Changing an antibody Fv against a Mesorhizobium DUF6894 protein

The target was a DUF6894 family protein from Mesorhizobium, possibly a single domain of it. The binding site combined a loop rich in acidic residues, a helical stretch with both charged and hydrophobic side chains, and nearby strands.

Target sequence: MAHGTTSSPPNLGLESLTDSRNNMPRYFLDLYNGDGLTVDREGQVFDTRERLRREAIRILPDIVRDEILEGDRTAITVKVRDENGRQVFEASLVVSSGWCD

The binder was an antibody Fv, with a heavy chain (HC) and a light chain (LC) each numbered sequentially. Binder residues carry HC or LC below, and unlabelled residues belong to the target.

Starting design: VH: QVQLVQSGGGVVQPRRSLRLSCAASGFLLSLKDMHWVRQAPGKGLEWVAVITKEDGETYYADSVKGRFTVSRDNSKNTLYLQMNSLRAEDTSVYYCARERRYKLLRDRDVYRLNTWGQGTLVTVSS VL: QPVLTQPPSASGSPGQRVTISCSGSSSNIGSNDVNWYQQLPGTAPKLLIYSDSNRRSGVPDRFSGSKSGTSASLAISGLQSEDEAVYYCAAPDDSNPDVWVFGGGTKLTVL

In silico complex, binder last:
Amino acid sequence: MAHGTTSSPPNLGLESLTDSRNNMPRYFLDLYNGDGLTVDREGQVFDTRERLRREAIRILPDIVRDEILEGDRTAITVKVRDENGRQVFEASLVVSSGWCD
Amino acid sequence: QVQLVQSGGGVVQPRRSLRLSCAASGFLLSLKDMHWVRQAPGKGLEWVAVITKEDGETYYADSVKGRFTVSRDNSKNTLYLQMNSLRAEDTSVYYCARERRYKLLRDRDVYRLNTWGQGTLVTVSS
Amino acid sequence: QPVLTQPPSASGSPGQRVTISCSGSSSNIGSNDVNWYQQLPGTAPKLLIYSDSNRRSGVPDRFSGSKSGTSASLAISGLQSEDEAVYYCAAPDDSNPDVWVFGGGTKLTVL
């Protein structure tokens, strides 16, 4: 039930994504890492915002691990789309480094 | 800026040796699979060899196996191709290339050779 | 000999659409993502398309890729004179890990 409680307290991510018929909508997690937008064409279903957020963020560390030492800044972004193509979530992992002289 | 700058080519006689260099900047060579791809004059691209990220395993095309050795020097951030027992058919422009690879949802790998060196001509002739 | 089969040439007039085919096998295109590379005269190859149909950043959307079974296709719409180049398809091959296989290349001429 998505009654949009709205003026509600901080979103803890436990809110259901299932519609009134208990269908789990499909979301698409696109990745941008400066080399191109890797489009997720298959998508994945989620039943809560917390599970969506956790899965979207989970893929970033492996990519950054391989690239964290490639200069002073690495930025990787995942963008989540719904079935209508609307972006509903975004997460970025940015590593910046520099000598302190 | 990610960059690969190659050197070490030239004209050599058959059965001689030559070492190609590929200096990397903007990334750590040891964190990427690094490839050699060659192109004979007027011909297409042919994959030659790879050295894998971190553990440095090597694989070779059958046409060069036993004669070519890929290696890297992490302190100089430089990739090498040692070419022994050279033959006329090894005449090519040799490219080094960086593979970018990561795992997405559902363990789907995304991979491509996204950065290439400028190429080094090796001519094997008597 | 190239593992992936491409027509050796293709041509089109400015503004038209050209399609370049790439045929492989179950161990390469059938099981793995296809990349497309552009090689302008005298230069190194440049990545255009990865994961069958994803454009590299900076590649115009008139370039598109697709795959069906063991065949892949690169389409170029709104053809321009600077598109004159050799185009290669490429994919890993499961018969040997970390091995890449290339098509023979298609020389595109803009008339």

All structures and binding outcomes here were computed by a model, not measured. Each round made one change to the running best, initially the starting design, and was compared with it.

Round 1 tried LC R56L in CDR-L2, where the arginine formed a salt bridge with Asp35. Predicted binding was essentially unchanged, and the running best stood. Leucine packed against Asp35 instead. The salt bridge seemed dispensable, perhaps because HC Arg112 also paired with that aspartate.

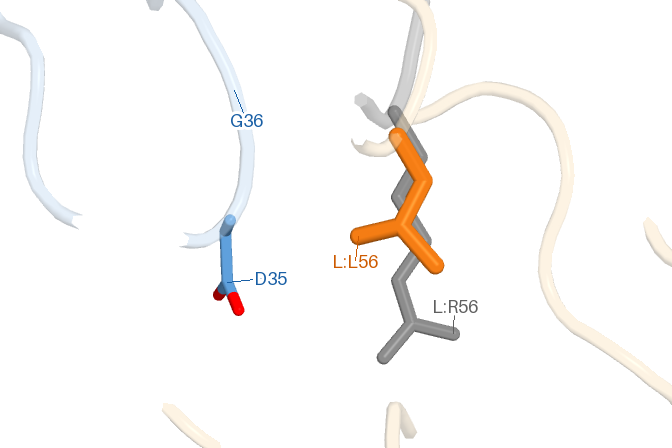
LC R56L near Asp35 and Gly36, with the old side chain in gray, the new one in orange and target residues in blue. Throughout, dashed lines are the polar contacts of just the one model drawn; the text counts only contacts that most of the models share.

Round 2 made HC R100D in CDR-H3. The arginine lay against Asn33, hydrogen-bonded to its backbone and formed a salt bridge with Glu67. The predicted effect was negative, so the change was dropped. The complex could not be modelled reliably, but an aspartate near Asp35 and Glu67 would plausibly be repelled.

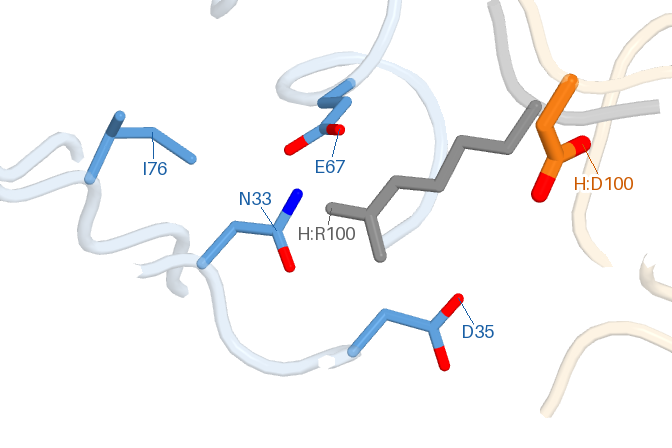
HC R100D with Asn33, Asp35 and Glu67.

Round 3 tested HC R100T, replacing the same partner of Asn33 and Glu67. Computed binding went down, and arginine stayed. The binding geometry was again uncertain. Since threonine is neutral, repulsion could not explain both results, and the loss of a long, positive side chain was the likelier common cause.

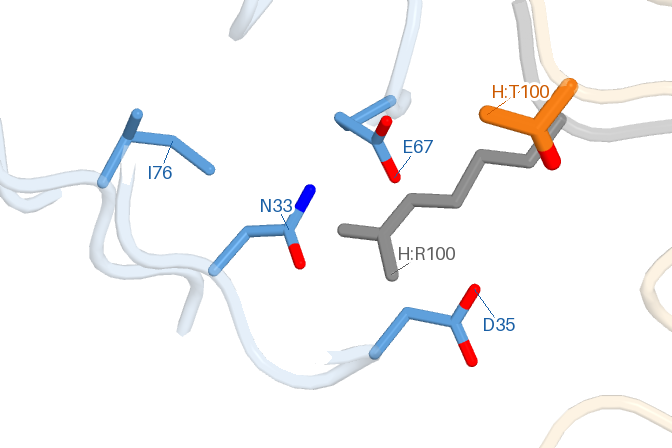
HC R100T with Asn33, Asp35 and Glu67.

In round 4, HC R100K put lysine in place of that link to Asn33 and Glu67. Predicted binding stayed about level, and the change was not adopted. Lysine gave up Asn33 but formed salt bridges with Asp35 and Glu67, suggesting that charge and reach mattered more than arginine's particular hydrogen bond.

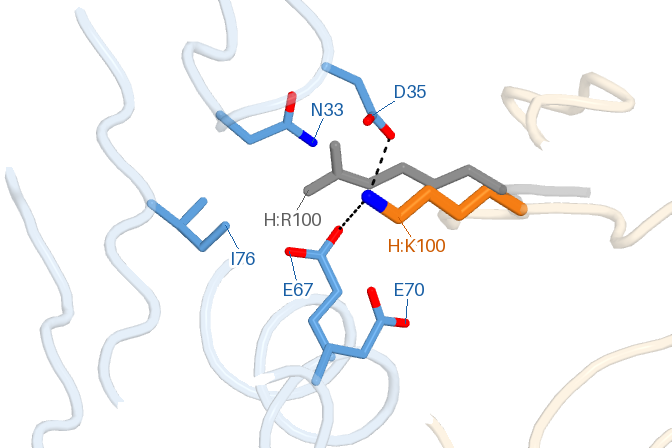
HC R100K with Asn33, Asp35, Glu67 and Glu70.

Round 5 introduced LC N54D in CDR-L2. The asparagine rested on Thr38 and Val39 and hydrogen-bonded to Arg41 and the Val39 backbone. The change was predicted to strengthen binding greatly, and it entered the running best. Aspartate, nearly identical in shape, kept the packing and backbone bond while forming a salt bridge with Arg41. That pairing with a basic residue in an otherwise acidic loop probably drove the gain. Elsewhere, HC Leu105 reached Ile59 and HC Arg108 bonded to the Val39 backbone.

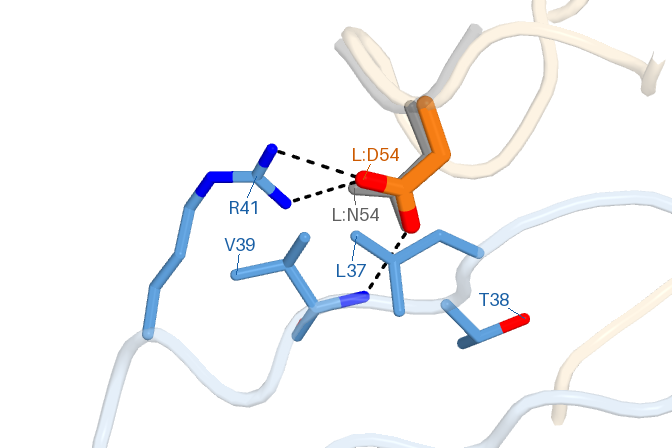
LC N54D with Thr38, Val39 and Arg41.

Round 6 turned to CDR-H1 with HC L28V, where leucine packed against Leu69. Computed binding hardly moved, so leucine remained. The shorter valine only grazed Leu69, implying that this contact contributed little.

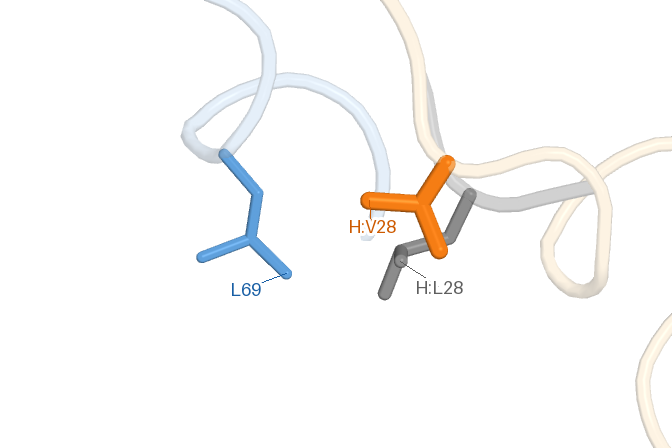
HC L28V with Leu69.

Round 7 made HC L105F in CDR-H3, where leucine touched Leu29, Glu55 and Ile59. Predicted binding was improved, and this design became the running best. Phenylalanine kept those neighbours and added Ala56 and Val78. The larger ring appeared to fill more of a mostly hydrophobic pocket between helix and strands.

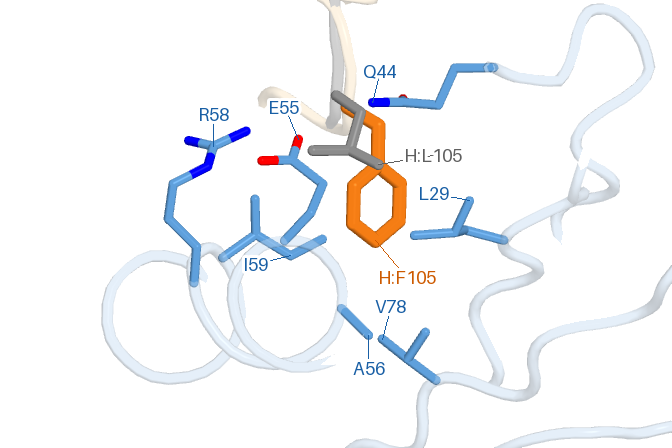
HC L105F with Leu29, Glu55, Ala56, Ile59 and Val78.

Round 8 applied LC D54N, restoring the original residue where aspartate contacted Thr38, Val39 and Arg41. The change was expected to hurt binding, and aspartate was retained. Asparagine still touched Thr38 and bonded to the Val39 backbone, but lost Arg41 and the packing on Val39. This reversal supported the idea that the negative charge mattered.

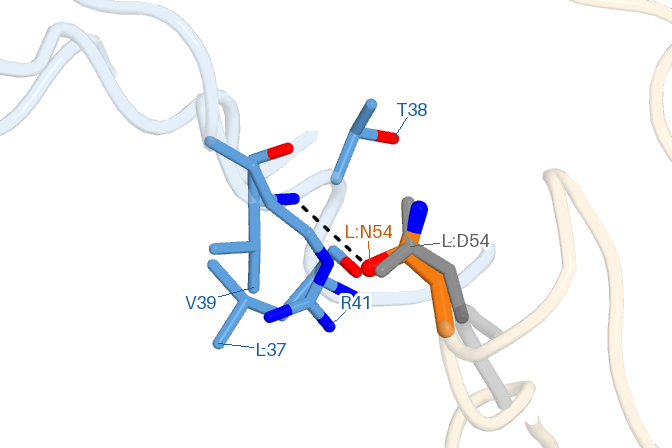
LC D54N with Thr38, Val39 and Arg41.

Round 9 revisited HC R100K, with the arginine now bridging both Asp35 and Glu67. The predicted effect was neutral, leaving the running best in place. Lysine paired with Glu67 alone, so keeping a positive charge beside that glutamate seemed sufficient.

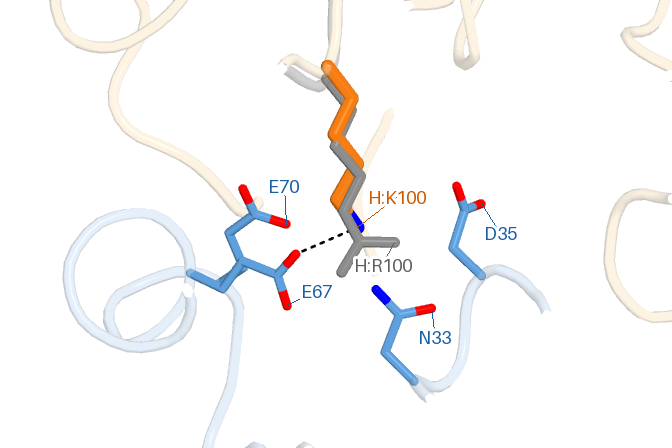
HC R100K with Asn33, Asp35, Glu67 and Glu70.

Round 10 tried LC R56Y at the arginine paired with Asp35. There was little difference in computed binding, and the change was set aside. Tyrosine lay against Asp35, as leucine had, reinforcing the impression that this position needed no charge.

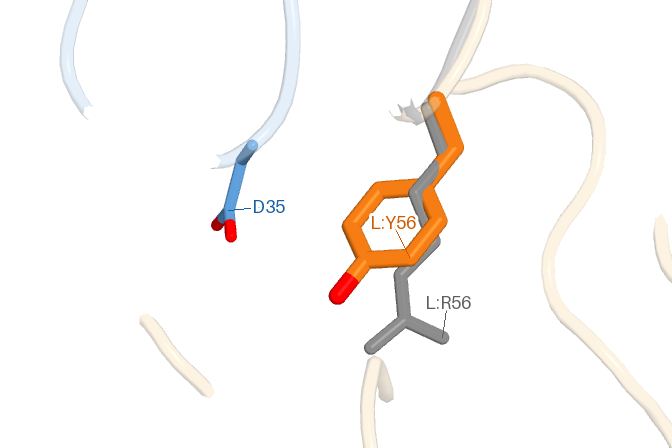
LC R56Y with Asp35.

In round 11, HC F105W replaced the ring that touched Leu29, Glu55, Ala56, Ile59 and Val78. Computed binding went up, and tryptophan was carried forward in the running best. It kept those contacts, extended to Leu31 and Leu60, and made hydrogen bonds with the backbone at Glu55 and Ala56. Its indole offers more surface than phenylalanine as well as an NH donor, and either could have helped.

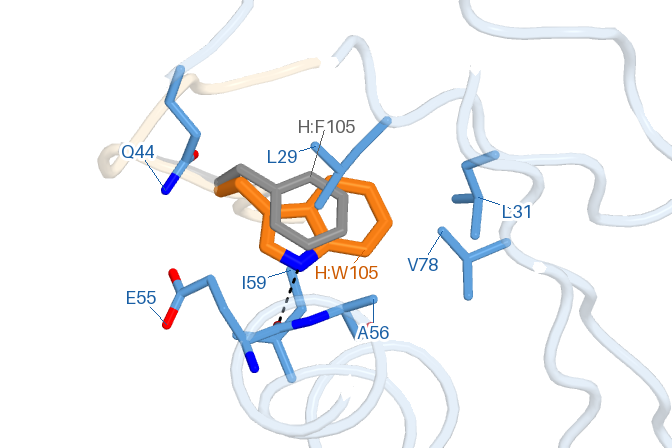
HC F105W with Leu29, Leu31, Glu55, Ala56, Ile59 and Val78.

Round 12 tested LC S53R in CDR-L2, where serine hydrogen-bonded to Arg41. Predicted binding was about the same, and serine stayed. The new arginine packed against Arg41, bringing like charges together. The added packing may have offset the repulsion, though the contacts did not settle this.

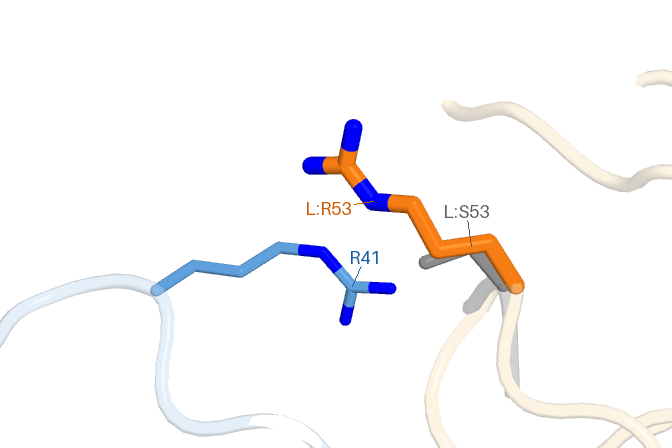
LC S53R with Arg41.

Round 13 made HC Y102K in CDR-H3. The tyrosine packed against Leu31 and Ile63 and hydrogen-bonded to Asn33 and Thr38. Predicted binding was sharply reduced, and the change was discarded. No dependable arrangement of the complex emerged, but placing a charge against hydrophobic side chains would likely be costly, even on an acidic target.

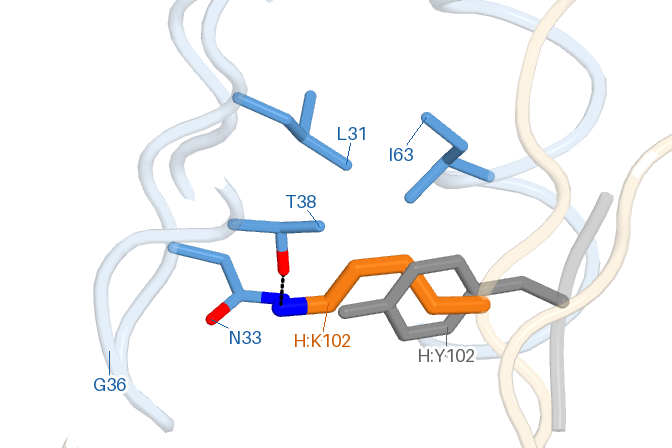
HC Y102K with Leu31, Asn33, Thr38 and Ile63.

Round 14 exchanged the same tyrosine, with its packing and hydrogen bonds, through HC Y102L. Computed binding held roughly steady, and tyrosine was kept. Leucine only brushed Leu31, Asn33, Ile63 and Glu67, so the contacts did not readily explain the tolerance. Lysine's charge, more than the missing hydrogen bonds, had probably been the problem in round 13.

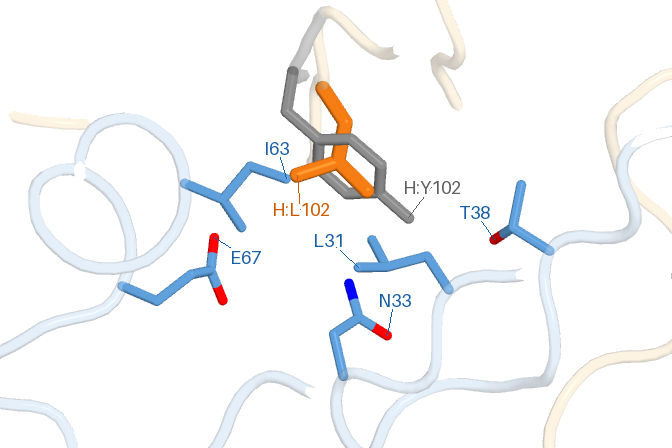
HC Y102L with Leu31, Asn33, Ile63 and Glu67.

Round 15 introduced LC D54I at the aspartate that engaged Thr38, Val39 and Arg41. The predicted effect was strongly negative, and the running best stood. Isoleucine made only glancing contact with the loop, and LC Tyr50 lost its packing on Thr38. Unlike asparagine, this nonpolar side chain gave up the Val39 backbone bond along with the salt bridge, which may explain the larger drop.

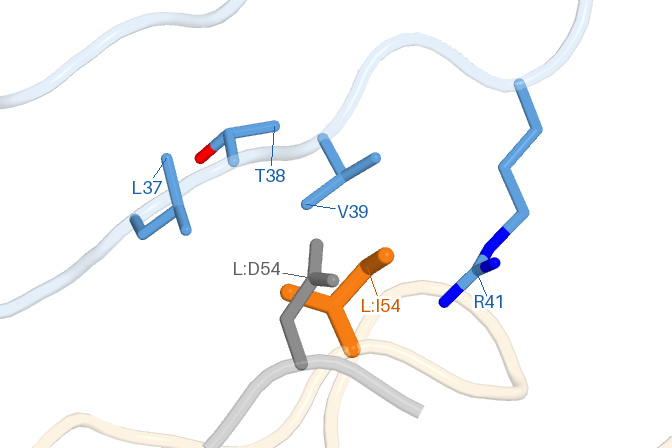
LC D54I with Leu37, Thr38, Val39 and Arg41.

Round 16 tried HC W105T, replacing the indole lodged between the helix and strand residues Leu29, Leu31 and Val78. The change was predicted to weaken binding substantially and was not kept. Threonine merely grazed Gln44, leaving the pocket empty, and neighbouring HC Arg106 lost its salt bridges with Asp40 and Glu42. A large side chain here seemed both to fill the pocket and to position the adjacent part of CDR-H3.

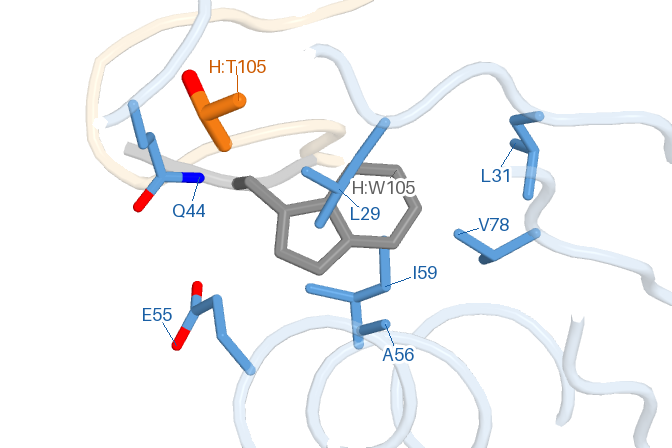
HC W105T with Leu29, Gln44, Glu55, Ile59 and Val78.

Round 17 made HC Y102W at the tyrosine contacting Leu31, Asn33, Thr38 and Ile63. Predicted binding was effectively unchanged, so tyrosine remained. Tryptophan packed against Leu31, Asn33 and Ile63 and hydrogen-bonded to Glu67 instead. This spot apparently accepted extra bulk without rewarding it.

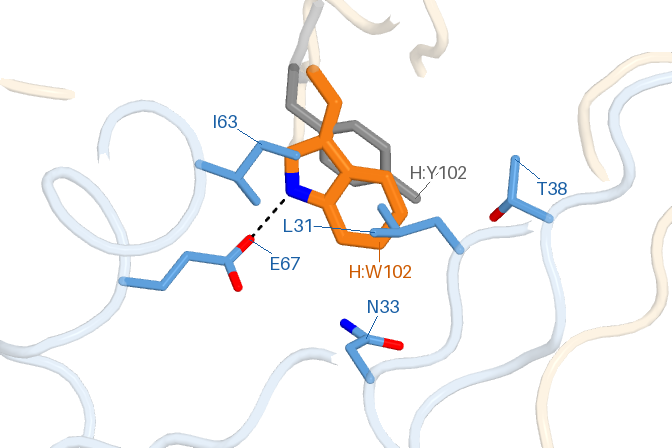
HC Y102W with Leu31, Asn33, Ile63 and Glu67.

The overall best design came from round 11 and differed from the start by HC L105W + LC N54D. Its predicted binding was greatly improved, and its interface was modelled with confidence.

Final design: VH: QVQLVQSGGGVVQPRRSLRLSCAASGFLLSLKDMHWVRQAPGKGLEWVAVITKEDGETYYADSVKGRFTVSRDNSKNTLYLQMNSLRAEDTSVYYCARERRYKLWRDRDVYRLNTWGQGTLVTVSS VL: QPVLTQPPSASGSPGQRVTISCSGSSSNIGSNDVNWYQQLPGTAPKLLIYSDSDRRSGVPDRFSGSKSGTSASLAISGLQSEDEAVYYCAAPDDSNPDVWVFGGGTKLTVL

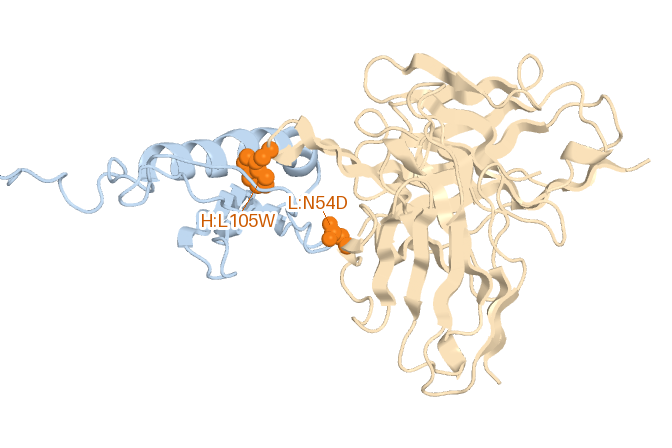
The whole final complex, with the target in pale blue, the binder in pale orange and side chains that differ from the start as orange spheres.

For this target, the predictions favored a large aromatic at HC 105, in the pocket around Leu29, Ile59 and Val78, with tryptophan ahead of phenylalanine and then leucine. At LC 54 they favored aspartate, which could engage both Arg41 and the Val39 backbone. HC 100 called for arginine or lysine near Glu67, and HC 102 for an uncharged aromatic or leucine beside Leu31 and Ile63. HC Arg106 and HC Arg112 also paired with the acidic loop but were never varied, while HC 28, LC 53 and LC 56 tolerated the changes tried. The choices to avoid, by these predictions, were a small polar residue at HC 105, loss of the negative charge at LC 54 (especially to a hydrophobic residue), a short acidic or neutral residue at HC 100, and lysine at HC 102.